# A nanobody against a UPF0250 protein

The starting design is a 114-residue nanobody, modelled against a helical face of the UPF0250 protein GCM10007876_29280 from Oceanospirillaceae. All structures and binding effects described here are inferred by computation, not observed in experiments.

Target sequence: MQNQEPPKIEFPCPGYPIKVLGENAHDFQDFVIETLRGLMPEDDIDLLGMRSAPSRNGRFLSITVKIVAQSEGHLSTIHETFMSSSRVRMVL

Starting nanobody: QVQLVETGGGLVQPGGSLRLSCTASGFISNINFMTWYRQAPGKQRELVAVIMVENDKANYTDSVRGRFTISRDNTKNMVYLQMNSLKPEDTAVYYCNVGSNRSWGQGTQVTVSS

Co-folded model of the target and the binder:
């Protein structure tokens, strides 16, 4: 596959996947949920489809959730909010 | 049971500045961030800015980036929004919030009119 910039996303974008990786603490999933609740209406978060997966050695936890993204600025705000936390290693 | 009080709104000419203040009181469990939203007539409430309590890092919606600055008092549950180079499209009721709290204050009206 060619190395190209991603295609532009049309907004609002339902079903937009967010993956948040951080240290595997018992409350990390709750932290992700509460952060998203502060940045969008709860109906825009697919809580029933949310998945968590520990890393192979169990040190990290990956939370995957689909949201309704409203704009590039909205996505940037979500990404930066998570990345500003010391609990978060990566947002995809 | 969080009480939010927004102040500092007013009528201002395009290009002008306003500084909004927000006091949050009541029982507030772990607050990870504080936010400003706005709601223009006939529109949904939209996120404007966020500030992380841990490190004061801030982010903004595209339409206000470079013009607005969110800040807070780290010893009090207070958050501010400095609004510069105001435009008519910034006219809205502005609301603050804290973390995932689901209740709202009365907001403060900002009107930018030539």
């Amino acid at each position: 596959m060619q190395n190209q910039e991603p295609p532009k996303i049309e907004f609002p974008c339902p079903g937009y996947p967010i993956k948040v990786l951080g240290e595997n603490a018992h409350d990390f999933q709750d932290f992700v949920i509460e952060t998203l609740r502060g940045l969008m209406p709860e109906d825009d978060i697919d809580l029933l489809g949310m998945r968590s997966a520990p890393s192979r050695n169990g040190r990290f936890l990956s939370i995957t959730v689909k949201i309704v993204a409203q704009s590039e600025g909205h996505l940037s705000t979500i990404h930066e909010t998570f990345m500003s936390s010391s609990r978060v290693r990566m947002v995809l | 049971q969080v009480q939010l009080v927004e102040t500092g709104g007013g009528l201002v000419q395009p290009g002008g500045s306003l500084r909004l203040s927000c006091t949050a009181s009541g029982f507030i469990s772990n607050i990870n961030f504080m936010t400003w939203y706005r709601q223009a007539p006939g529109k949904q409430r939209e996120l404007v800015a966020v500030i992380m309590v841990e490190n004061d890092k801030a982010n903004y919606t595209d339409s206000v980036r470079g013009r607005f600055t969110i800040s807070r008092d780290n010893t009090k549950n207070m958050v501010y929004l400095q609004m510069n180079s105001l435009k008519p499209e910034d006219t809205a009721v502005y609301y603050c919030n804290v973390g995932s709290n689901r209740s709202w204050g009365q907001g403060t009206q900002v009107t930018v009119s030539s």

Residues are numbered sequentially along each chain, not by an antibody scheme. The binder's F33 (CDR1) lies against target T35, G38 and T81, and its framework Y37 hydrogen-bonds to the backbone of target G38. Binder L47, V50 and N59 gather around target T77, while binder M52 covers target T81 and S84. In CDR3, S100 hydrogen-bonds to target E34, and R102 sits near the similarly charged target R37.

Each step mutates the incumbent, the best design so far, and is compared with it.

1. What does N59Y do in CDR2? It ranks lower. Binder N59 hydrogen-bonds to the backbone of target S76 and rests against target T77 and E80. A tyrosine ring may be too bulky here, but the variant cannot be placed reliably, so its contacts are unknown.

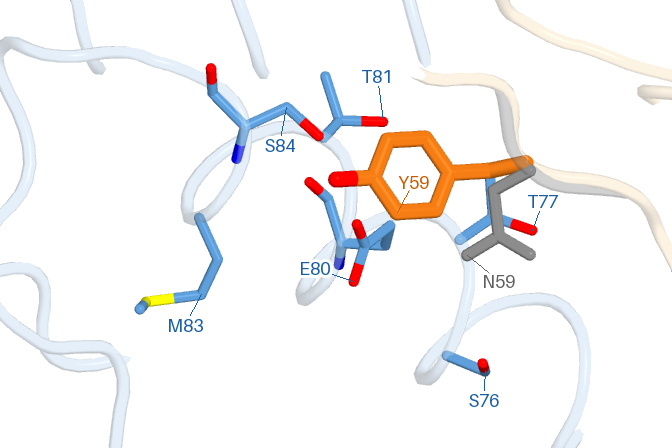
N59Y laid onto the earlier pose near target S76, T77 and E80, with the old side chain gray, the new one orange and target residues blue. Throughout, dashed lines are the polar contacts of just the one model drawn; the discussion ignores those that don't recur across predictions.

2. How does F33W/V50Y fare? The pair is predicted to destabilize the complex. Binder F33 meets target T35, G38 and T81, and binder V50 meets target T77. Enlarging both could crowd the interface, though the resulting pose is uncertain and neither mutation can be blamed alone.

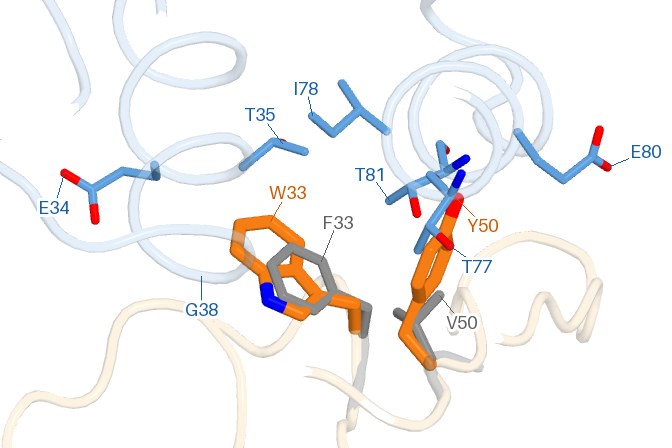
F33W/V50Y laid onto the earlier pose, with target T35, G38, T77 and T81.

3. Does the shorter acid of E54D matter? Predicted binding is reduced. In CDR2, E54 only grazes target S84, S85 and S86. Aspartate keeps the charge but may lack the reach, an idea the unreliable pose cannot confirm.

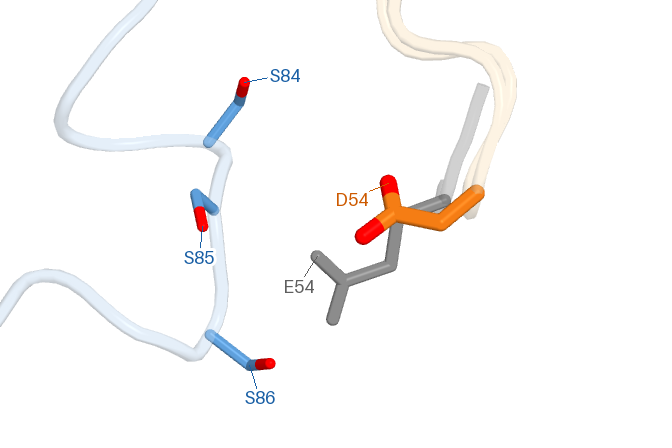
E54D beside target S84, S85 and S86.

4. What about G99R in CDR3? This is expected to hurt. Binder G99 just brushes target G38. Arginine adds length and positive charge where there was no side chain, and the model finds no convincing arrangement for the complex.

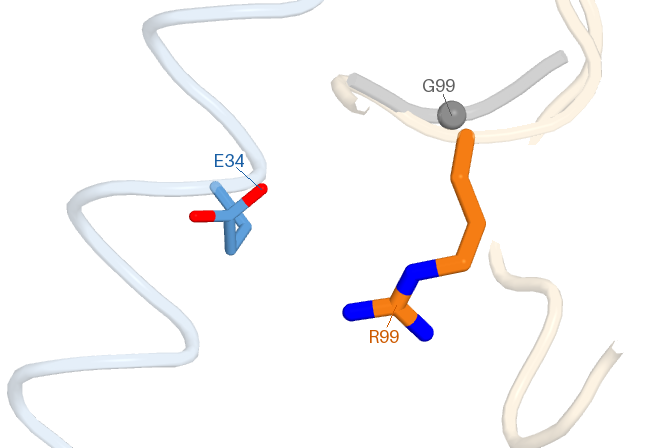
G99R with target E34.

5. Is S100T tolerated? The variant ranks lower. Binder S100 both rests against and hydrogen-bonds to target E34. Threonine keeps the hydroxyl, but its branch might disturb the local geometry. The docking is too uncertain to show whether the bond survives.

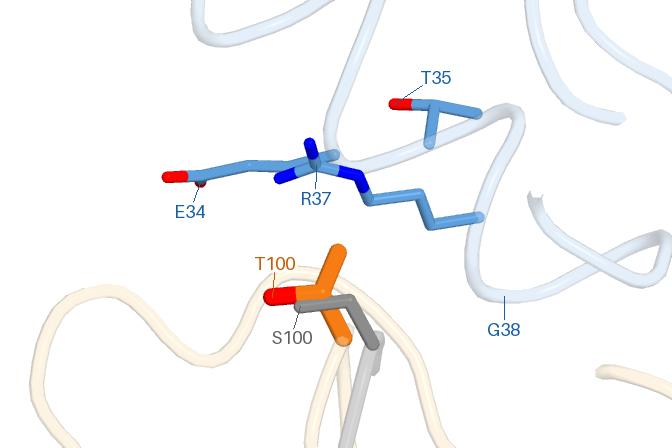
S100T among target E34, T35, R37 and G38.

6. What happens with K57F in CDR2? The mutation is predicted to destabilize the complex. Binder K57 makes only glancing contact with target E80. Phenylalanine removes a charge that could complement that acid, but no dependable pose emerges to test this explanation.

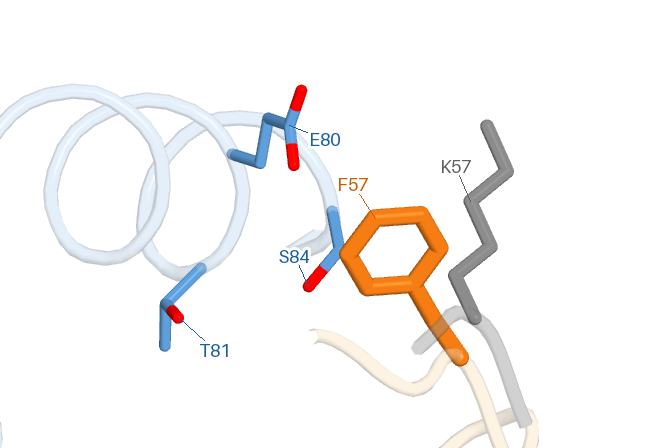
K57F near target E80, T81 and S84.

7. How do the paired mutations N59D/S100T perform? Predicted binding is reduced. Binder N59 reaches target S76, T77 and E80, and binder S100 bonds to target E34. Aspartate might repel target E80, but the new pose is unresolved, and S100T already ranks lower alone.

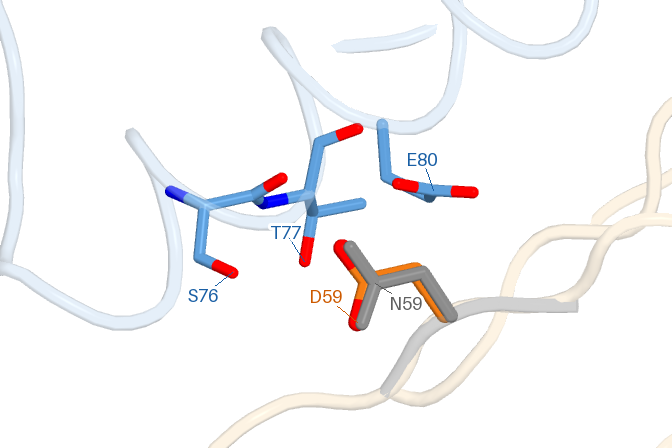
N59D laid onto the earlier pose, beside target S76, T77 and E80.

8. Does N55E suit CDR2? It is expected to hurt. Binder N55 skims target S84, and glutamate brings extra length and negative charge to that spot. With such faint contact before and no trustworthy placement after, the cause is unclear.

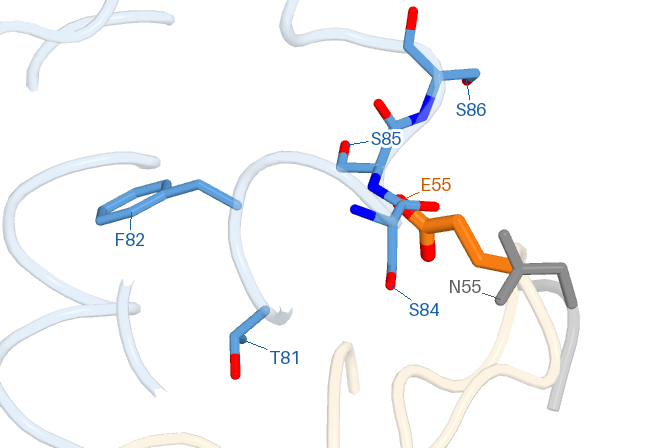
N55E laid onto the earlier pose, near target S84, S85 and S86.

9. Can M52F put a ring into CDR2? The result ranks lower. Binder M52 lies across target T81 and S84. Flexible methionine may follow this surface better than a rigid ring, although the variant's position on the target is undetermined.

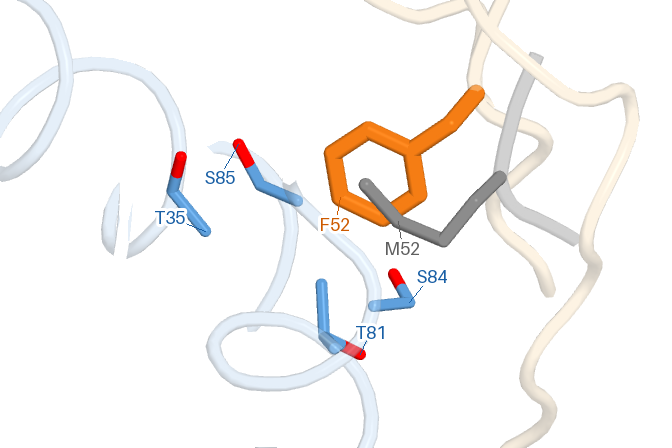
M52F with target T35, T81, S84 and S85.

10. What does an acid do in CDR3, with G99D? Predicted binding falls. The glycine's light touch on target G38 gives way to an ill-defined complex. Since arginine also ranks lower, the sign of the charge is unlikely to be the explanation.

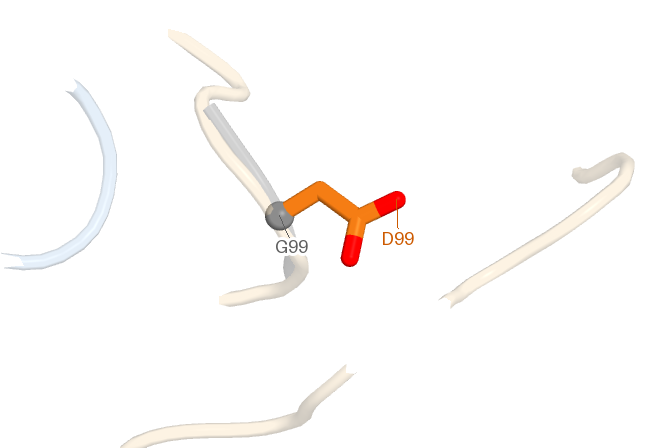
G99D, with no target residue close enough to draw.

11. And the small side chain of G99S? It too is expected to hurt, again without a settled pose. Glycine's marginal contact with target G38 explains little. The binder loop may instead need the tight spacing or backbone freedom that glycine allows.

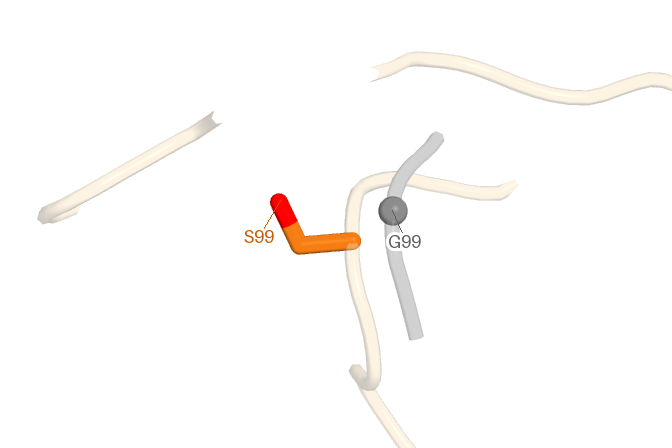
G99S, with no target residue near enough to be shown.

12. How does S100R compare? It is predicted to destabilize the complex. Arginine could in principle replace the serine's hydrogen bond to target E34 with a salt bridge, but no credible pose shows one. Alongside S100T, this suggests that the position favors a very small side chain.

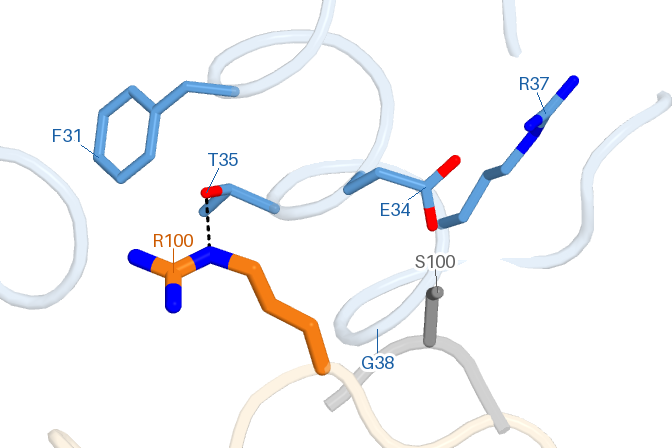
S100R near target F31, E34 and R37.

13. What comes of V50A/G99N? The pair ranks lower, and its docking is doubtful. Alanine trims the binder side chain lying against target T77, while asparagine replaces the glycine beside target G38. Either could be responsible, though the result fits the earlier substitutions of binder G99.

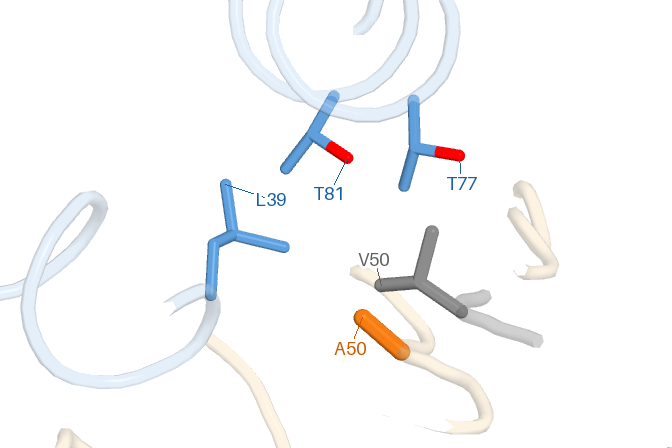
V50A with target L39, T77 and T81.

14. What do the lysines of N32K/R102K bring? Predicted binding is reduced. Binder N32, in CDR1, lightly touches target F31, and binder R102 sits near target R37. Lysine at 102 retains the potentially repulsive charge, but without a firm pose the contacts cannot explain the drop.

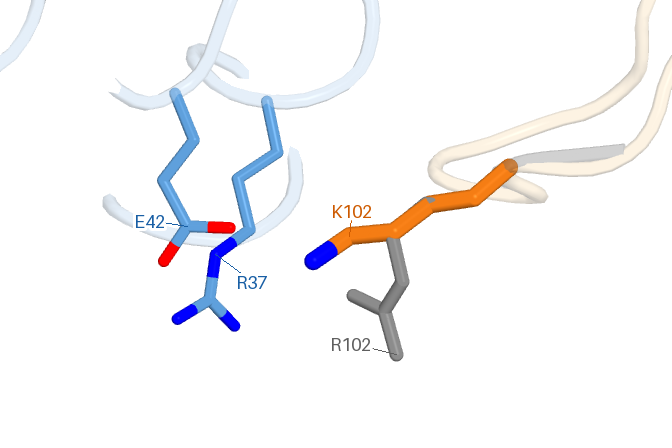
R102K laid onto the earlier pose, near target R37 and E42.

15. How does CDR1 take F33R/T35R? The combination is expected to hurt. Binder F33 covers target T35, G38 and T81, and the binder's own T35 grazes target G38. Long, charged side chains may suit this uncharged patch poorly, but the complex is not reliably modelled and the two effects cannot be separated.

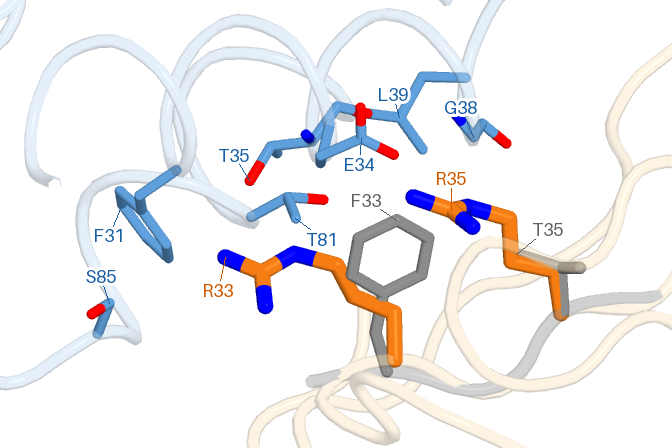
F33R/T35R laid onto the earlier pose, with target T35, G38, L39 and T81.

16. What does N59I do in CDR2? It ranks far higher and becomes the incumbent. Isoleucine gives up the hydrogen bond to the backbone of target S76, keeps contact with target T77 and E80, and adds target T81. Elsewhere, binder L47 meets target L39 and binder R65 forms a salt bridge with target E80, while binder V50 leaves target T77. A compact hydrophobic side chain plausibly fits these threonines' methyl groups better than asparagine, aspartate or bulky tyrosine.

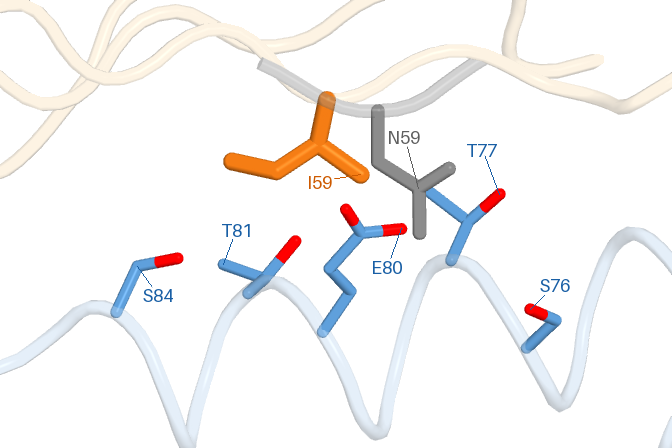
N59I among target S76, T77, E80, T81 and S84.

17. With N59I in place, what does F33L do? Predicted binding is improved, and the mutation is carried forward. The binder's phenylalanine now lies against target T35, G38 and L39, and leucine retains T35 and G38. New hydrogen bonds join binder N32 to target T35 and binder E54 to target S85. Binder V50 picks up target L39, while binder M52 loses target S84. A smaller nonpolar side chain may let the neighboring loops settle, consistent with the lower ranks of the pairs containing tryptophan or arginine here.

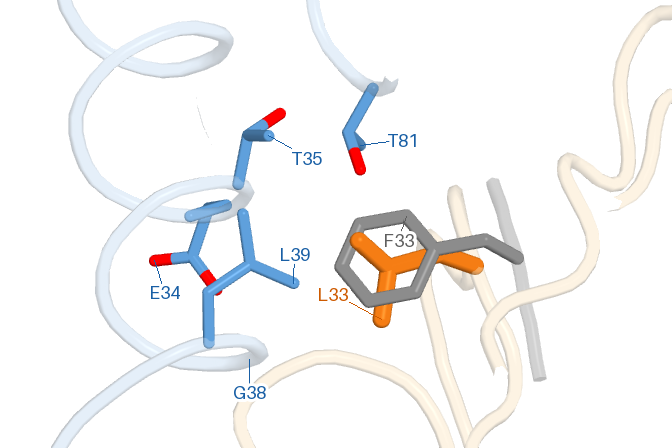
F33L beside target T35, G38 and L39.

18. What follows from I28T/N32Y in CDR1? The pair is predicted to stabilize the complex and becomes the incumbent. Binder position 28 makes no lasting target contact before or after. At binder position 32, the hydrogen bond to target T35 is replaced by bonds to target D27 and D30, with the ring against target D30, F31 and E34. Binder N101 gains backbone hydrogen bonds to target R37 and M40. In exchange, binder L33, L47 and V50 lose target T35, T77 and L39, respectively. Tyrosine's broad ring and hydroxyl seem well matched to this aromatic and acidic patch, but neither mutation is tested alone.

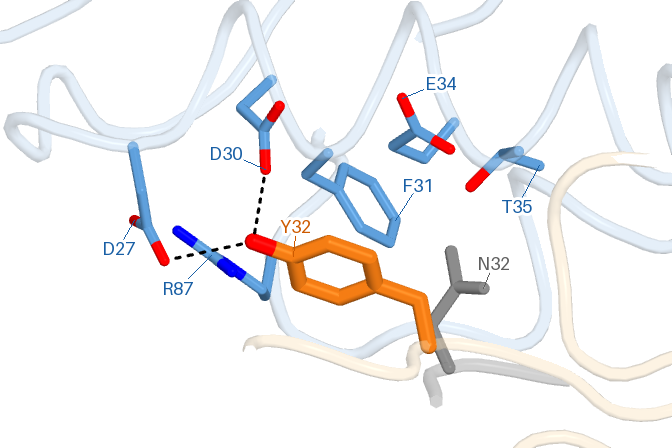
N32Y with target D27, D30, F31 and E34.

The best design overall carries I28T/N32Y/F33L/N59I. It ranks far higher than the start, and its interface is predicted with confidence.

Final nanobody: QVQLVETGGGLVQPGGSLRLSCTASGFTSNIYLMTWYRQAPGKQRELVAVIMVENDKAIYTDSVRGRFTISRDNTKNMVYLQMNSLKPEDTAVYYCNVGSNRSWGQGTQVTVSS

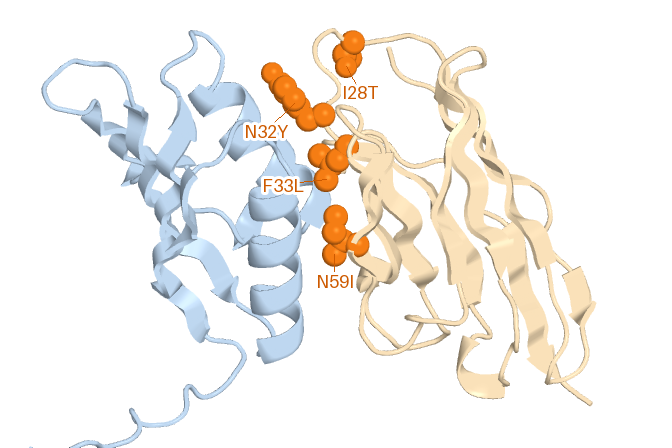
The final complex, with the target pale blue, the binder pale orange and side chains that differ from the start as orange spheres.

So what does this target want? The predictions favor moderately sized hydrophobic side chains along its helices. The clearest case is binder I59, against target T77, E80 and T81. In the final model, binder L33 meets target L39, and binder M52 meets target F31 and T81.

Around that core, they favor hydrogen-bonding groups. Binder Y32 reaches target D27 and D30 while its ring covers target F31, though its support comes from a paired mutation. Binder Y37 and N101 hold the target backbone, the former at G38 and the latter at R37 and M40. Binder E54 bonds to target S85 and S86, and binder N55 to the backbone of target S84, with binder K57 resting alongside. Binder R102 remains near target R37, an unresolved pairing of like charges.

The predictions argue against large rings at binder positions 52, 57 and 59, a shorter acid at 54, glutamate at 55, and replacing G99 or enlarging S100. Paired mutations also cast doubt on extra bulk or charge at binder position 33. These cautions all come from uncertain poses of variants of the starting design, so the rankings are a firmer guide than the reasons offered for them.